The target is a carbonic anhydrase from Candidatus Levybacteria.

Target sequence: MSGKAKIGETFFTSVGCMDGRVQKAVGEYASLLFGAEYPDTITRAGLDGAFAKEDIDPEVYEAIKAMIFVSVDKHSSYGIIVHGHEECAGNPVAHDQHKKDIKKSVETIKKMVTGRNIEVRGVYVRLNPRIKIEVVI

Starting nanobody, numbered sequentially along the chain: QVQLVESGGGLVQAGGSLRLSCVVSGSGFDGARLGWYRQAPGKQRELVAAILPGGIEVYVDSVKGRFTISKDNAKKTVYLQMNSLKPEDTADYFCNLTRIRGGYLDVWGQGTQVTVSS

Modelled complex:
């Protein structure tokens, strides 16, 4: 399977919950934030919570890491957006805890990509009363 | 070509309200992200709020629940309704337009001063 970007294609990396309601909003925000067209979309239910743990499940960590490095190294990703969202079944916590989880997940991913000189940012998506993005970092 | 003109700034007492407007002239409004940034003396310019091409609103924590961004497509105008103003909201407020698809744009207005007295 070819992973190398075609000349002129621009990518960024999206890392967060699989919930379909948030993907368009996060993608549109991060595309304009990073100045890149295509989201490499990496998801797992409740990812912000899973990556915020002191002792992250090694199988989860390595699976996400492998996909991030395809995006960063093969697609020359312009930046990584980490996201979590309101009413997440895989991380059923309050708004403030989600934002803490997102911050910790951003720090974990920054350590993971040390040496790649890539920006890592974080957002929290509200669903109620309508979809809104709240900037975390 | 594409110009952004802000208005609505001024002096207001803490707890008061202001509504900023940004009129976009030229052909860049459709498909663009429109946003408000602010810069206080001695500080870096920071995002306050944005509205994405699809209508999704973006806010920083310091203004959520107090500020509301909106737009009027017919008037090619973006608004920032600022309620419950605090002295720390004192800054120059700038309108920004960015677009990637249909030709790259990154255009700024000249700013409008908001001063909140205690």
């Amino acid at each position: 399977m070819s992973g190398k970007a075609k000349i002129g294609e621009t990518f960024f990396t999206s890392v967060g919950c699989m919930d379909g309601r948030v993907q368009k909003a996060v993608g549109e925000y991060a595309s304009l934030l990073f100045g890149a067209e295509y989201p490499d979309t990496i998801t797992r239910a409740g990812l912000d919570g899973a990556f915020a743990k002191e002792d992250i499940d090694p199988e989860v960590y390595e699976a996400i890491k492998a996909m991030i490095f395809v995006s960063v190294d093969k697609h020359s990703s312009y930046g990584i957006i980490v996201h979590g969202h309101e009413e997440c079944a895989g991380n059923p916590v309050a708004h403030d805890q989600h934002k803490k989880d997102i911050k910790k997940s951003v720090e974990t991913i920054k350590k993971m990509v040390t040496g790649r000189n890539i920006e890592v940012r974080g957002v929290y998506v509200r669903l109620n009363p309508r979809i809104k993005i709240e900037v975390v970092i | 070509q594409v110009q952004l003109v802000e208005s609505g700034g001024g002096l207001v007492q803490a707890g008061g309200s202001l509504r900023l407007s940004c009129v976009v002239s030229g052909s860049g409004f459709d498909g663009a992200r429109l946003g408000w940034y602010r810069q206080a003396p001695g500080k870096q310019r920071e995002l306050v709020a944005a509205i994405l091409p699809g209508g999704i609103e973006v806010y920083v924590d310091s203004v959520k629940g107090r500020f509301t961004i909106s737009k009027d497509n017919a008037k090619k105008t973006v608004y920032l309704q600022m309620n419950s103003l605090k002295p720390e909201d004192t800054a120059d407020y700038f309108c920004n337009l960015t677009r990637i698809r249909g030709g790259y744009l990154d255009v700024w207005g000249q700013g409008t001063q908001v001063t909140v007295s205690s």

All structures and outcomes here come from computer prediction, and none has been measured in an experiment.

## Mutant 1: position 101

The first swap is arginine 101 to lysine, in the nanobody's CDR3, where the arginine forms a salt bridge with target Glu37. Computed binding stays about level, and the starting design remains the running best. Lysine keeps the charge but makes no lasting contact, which suggests that this bridge contributes little.

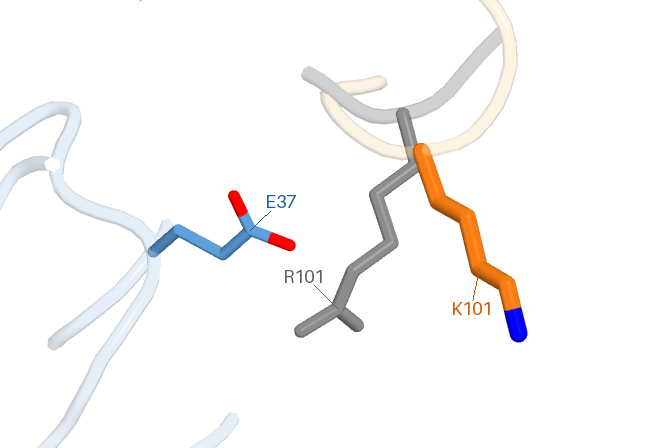
Arginine 101 to lysine near target Glu37, with the old side chain gray, the new one orange and target residues blue. Dashes in these pictures mark polar contacts in a single prediction; a bond that most other predictions lack is treated as absent in the text.

## Mutant 2: position 57

In CDR2, Glu57 forms a salt bridge with target Arg130 and a backbone hydrogen bond with target Ile133. Swapping glutamate 57 to methionine brings a large predicted loss and is discarded. The model can no longer place the nanobody reliably, perhaps because uncharged methionine cannot pair with the arginine.

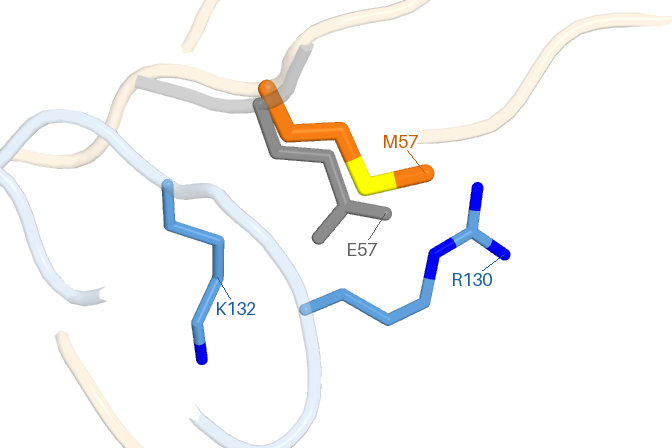
Glutamate 57 to methionine, with target Arg130 and Lys132.

## Mutant 3: positions 52 and 59

This mutant combines leucine 52 to lysine with tyrosine 59 to leucine, both in CDR2. Leu52 rests against Glu28 and Tyr29 on a target helix, while Tyr59 touches target Lys132 and bonds backbone to backbone with target Ile133 and Val135.

The modelled interface deteriorates sharply, and both swaps are dropped. No dependable binding arrangement emerges. Burying a charge at position 52 could be costly, but either swap may be responsible.

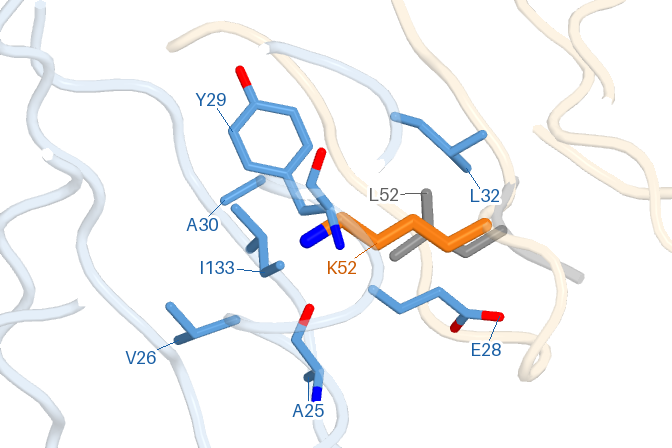
Leucine 52 to lysine, laid onto the earlier design's pose, with target residues including Glu28, Tyr29, Leu32 and Ile133.

## Mutant 4: position 33

Next comes arginine 33 to methionine, in CDR1, where the arginine lies against target Leu32. The predicted gain is large, and this mutant becomes the running best.

Methionine reaches target Tyr29 as well as Leu32, and nanobody Thr98 also meets that leucine, although nanobody Gly54 loses its hydrogen bond to target Glu28. This hydrophobic face of the helix probably suits an uncharged side chain better than a charged one.

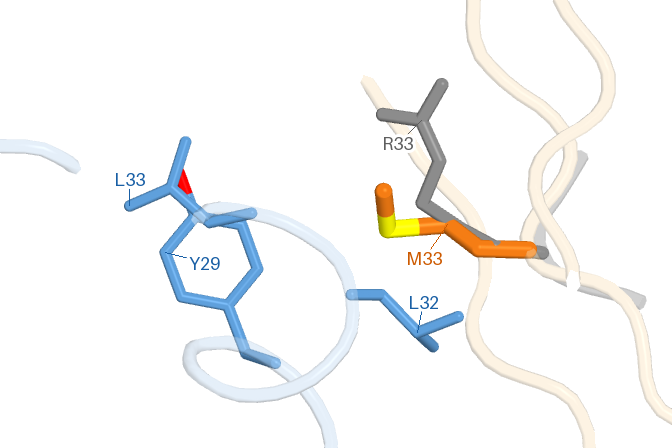
Arginine 33 to methionine, with target Tyr29, Leu32 and Leu33.

## Mutant 5: positions 54 and 104

Here glycine 54 to serine, in CDR2, accompanies tyrosine 104 to glutamate, in CDR3. The glycine only grazes target Glu28, and the tyrosine has no persistent contact. Computed binding goes up, so both swaps join the running best.

Ser54 hydrogen-bonds to target Glu28 through both backbone and side chain, while Glu104 makes no regular contact. A hydroxyl donating to a carboxylate is a plausible explanation, but neither swap is tested alone.

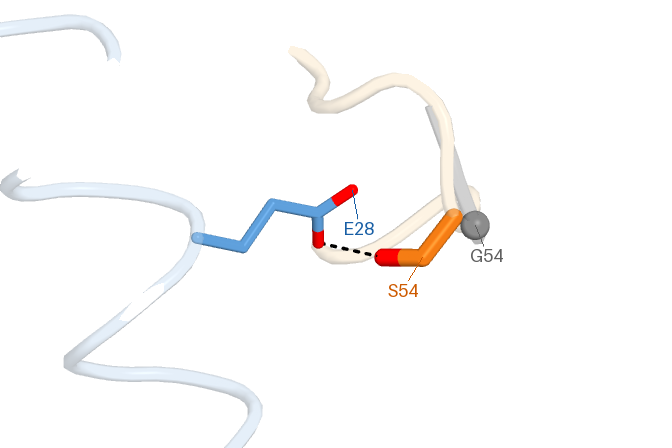
Glycine 54 to serine, with target Glu28.

## Mutant 6: position 53

Pro53 in CDR2 nestles against target Glu28 and Leu32. With proline 53 to glutamate, the nanobody is less likely to bind, by the model, so proline stays. The swap gives up that packing and sets a negative charge near target Glu28. Repulsion and a looser loop may both contribute.

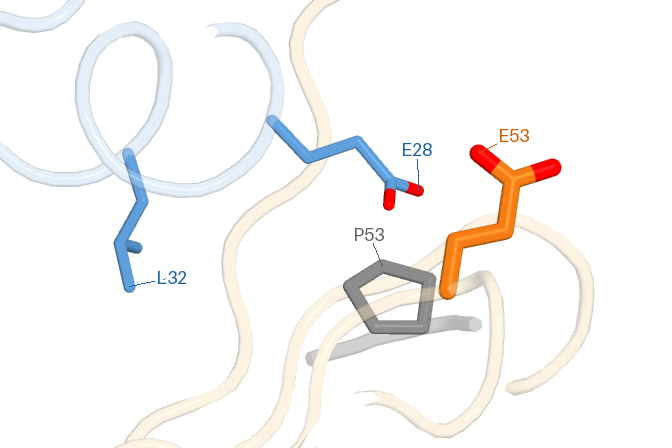
Proline 53 to glutamate, with target Glu28 and Leu32.

## Mutant 7: position 106

Aspartate 106 to asparagine changes a CDR3 residue with no sustained target contact. The modelled interface is essentially unchanged, and the swap is not kept. Asparagine also stays clear of the target, so the charge here seems unimportant.

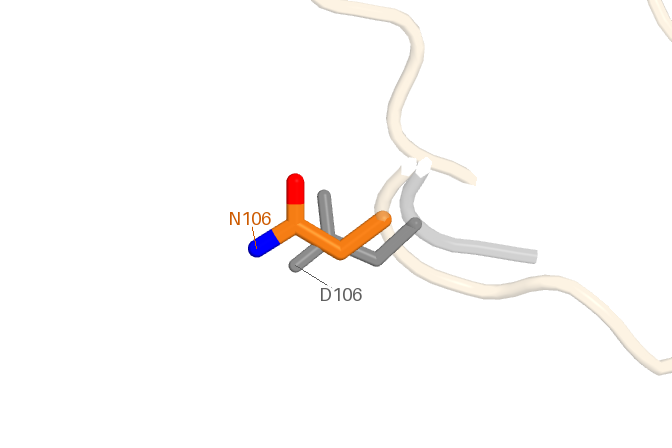
Aspartate 106 to asparagine, with no target residue near enough to draw.

## Mutant 8: positions 33 and 100

This mutant pairs methionine 33 to tyrosine with isoleucine 100 to leucine. Met33 touches target Tyr29 and Leu32, and Ile100, in CDR3, touches the same leucine. There is no clear predicted gain or loss, and the running best stands.

Both new residues still cover target Leu32, though Tyr33 misses target Tyr29. The patch appears to accept more than one hydrophobic shape, unless the swaps offset each other.

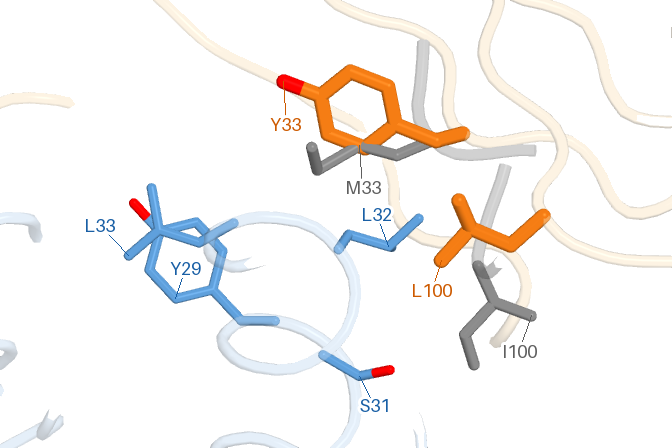
Methionine 33 to tyrosine and isoleucine 100 to leucine, with target Tyr29, Ser31, Leu32 and Leu33.

## Mutant 9: position 103

Gly103 in CDR3 just brushes target Gly35. On swapping glycine 103 to proline, the modelled interface improves, giving a new running best. Proline makes no lasting target contact, so contacts do not explain the gain. Its ring may hold the loop in a useful shape.

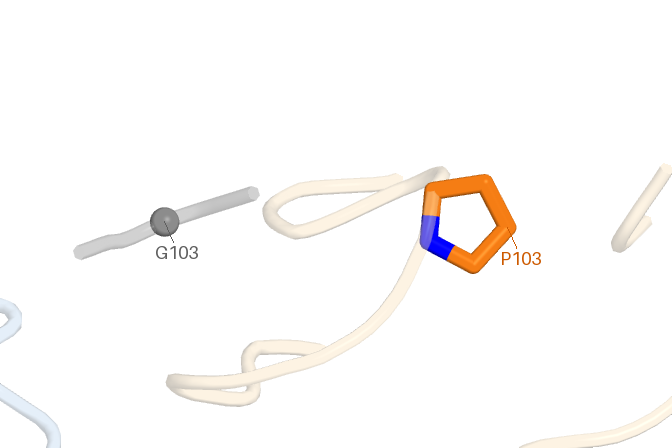
Glycine 103 to proline, with the old binder laid onto the new pose and no target residue close enough to draw.

## Mutant 10: positions 58 and 99

Valine 58 to serine, in CDR2, comes with arginine 99 to isoleucine, in CDR3. The valine sits against target Tyr29 and Ile133, while the arginine only skims target Leu32. Computed binding goes down steeply, and neither swap is retained.

Ser58 keeps the valine's neighbours, Ile99 makes no stable contact, and nanobody Met33 loses target Tyr29. A small polar residue may fill the hydrophobic site at position 58 poorly, although the other swap could also matter.

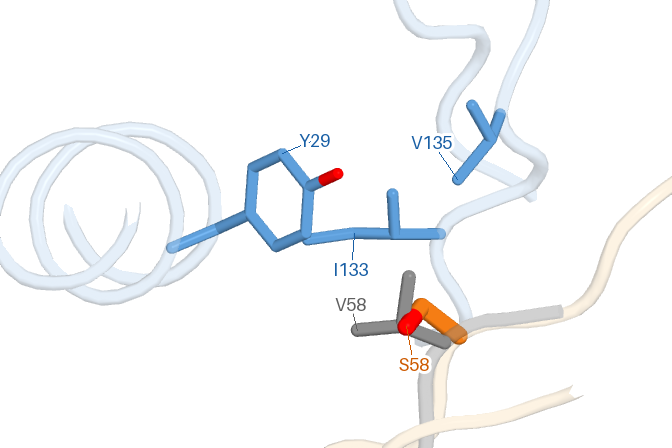
Valine 58 to serine, with target Tyr29, Ile133 and Val135.

## Mutant 11: position 57

Glutamate 57 to asparagine revisits the residue that pairs with target Arg130 and the backbone of target Ile133. The result is a predicted loss, and glutamate stays. Asparagine preserves the backbone bond but not the salt bridge. Since both neutral replacements fare worse, the negative charge probably matters.

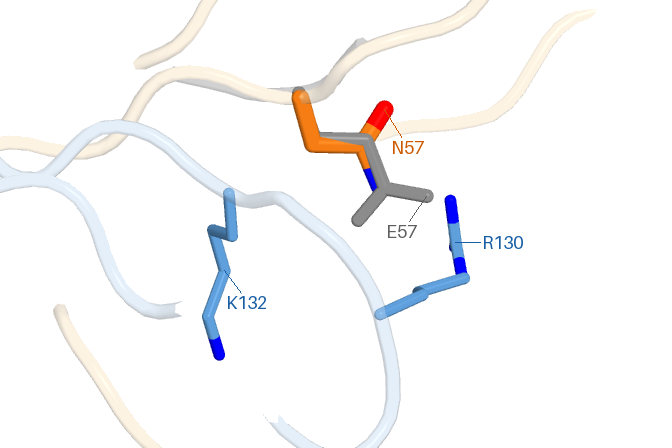
Glutamate 57 to asparagine, with target Arg130 and Lys132.

## Mutant 12: position 58

Valine 58 to tyrosine alters the residue lodged against target Tyr29 and Ile133. By the model, this mutant is far less likely to bind, and it is set aside. Its placement on the target is uncertain. The ring may be too large for this space between helix and strand, which seems to favor a compact hydrophobic residue.

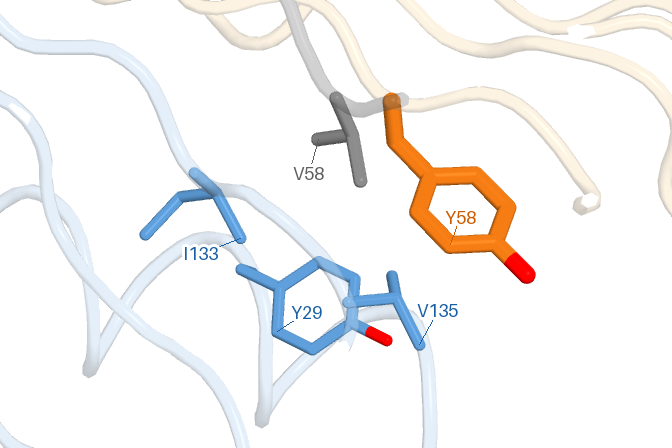
Valine 58 to tyrosine, with target Tyr29, Ile133 and Val135.

## Mutant 13: position 54

Serine 54 to aspartate replaces the residue hydrogen-bonded to target Glu28. A large predicted loss follows, so serine is retained. Aspartate holds no lasting contact with the target. It lacks the donor hydroxyl and probably repels the glutamate, echoing the result at position 53.

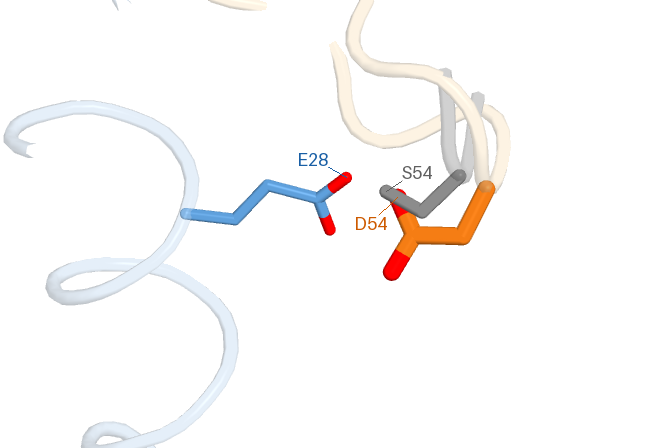
Serine 54 to aspartate, with target Glu28.

## Mutant 14: position 100

In the running best, Ile100 touches target Leu32, Gly35 and Glu37. With isoleucine 100 to tyrosine, the modelled interface deteriorates, and the swap is dropped. Tyrosine keeps the loop residues Gly35 and Glu37 but loses Leu32. Isoleucine and the leucine tried earlier both reach that residue, suggesting that an aliphatic shape fits better.

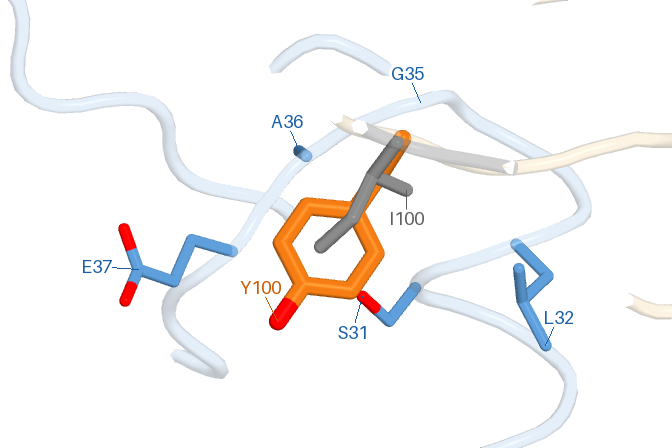
Isoleucine 100 to tyrosine, with target Ser31, Leu32, Gly35, Ala36 and Glu37.

## Mutant 15: position 56

Isoleucine 56 to leucine changes a CDR2 residue that contacts target Ala25, Ile131 and Ile133. Computed binding goes down, and isoleucine remains. Leucine misses target Ile131, and nanobody Pro53 loses its contact with target Glu28. These side chains are equal in size, so the position of the branch probably governs the fit.

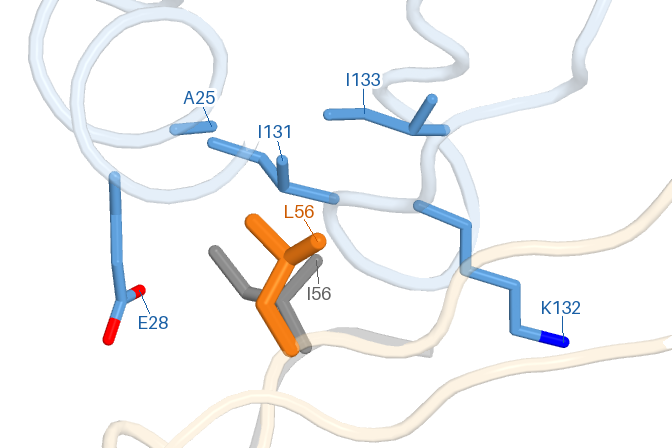
Isoleucine 56 to leucine, with target Ala25, Glu28, Ile131, Lys132 and Ile133.

## What the target wants

The best design overall is mutant 9, which carries Met33, Ser54, Pro103 and Glu104. It shows a large predicted gain over the start, and its interface is modelled with confidence.

Final sequence: QVQLVESGGGLVQAGGSLRLSCVVSGSGFDGAMLGWYRQAPGKQRELVAAILPSGIEVYVDSVKGRFTISKDNAKKTVYLQMNSLKPEDTADYFCNLTRIRGPELDVWGQGTQVTVSS

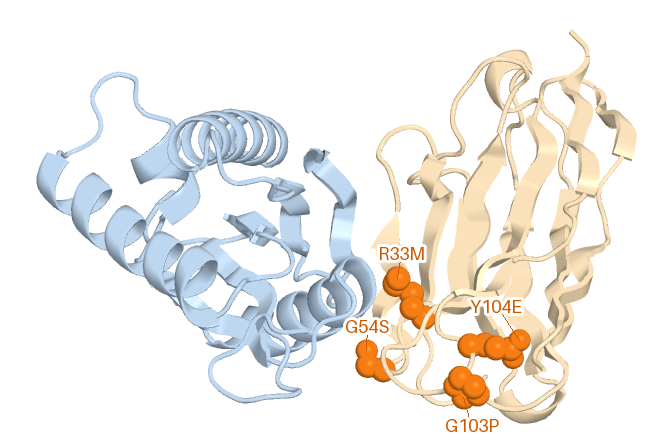
The whole final complex, with the target pale blue, the nanobody pale orange and side chains that differ from the start as orange spheres.

The predictions favor an interface centred on CDR2, with the backbone of nanobody residues 57 and 59 bonded to the target strand at Ile133 and Val135. Nanobody Ile56 and Val58 supply compact, branched hydrophobic side chains, while Leu52 and Pro53 lie against the target helix. Target Leu32 is best covered by an uncharged residue such as methionine at nanobody position 33 and an aliphatic one at 100.

Among polar contacts, the model favors a glutamate at nanobody position 57 for target Arg130 and a small hydrogen-bond donor at 54 for target Glu28. Proline at nanobody position 103 appears to help indirectly, whereas positions 101 and 106 tolerate conservative swaps. The features to avoid in the nanobody are negative charge at 53 or 54, a neutral residue at 57, leucine at 56, and tyrosine at 58 or 100.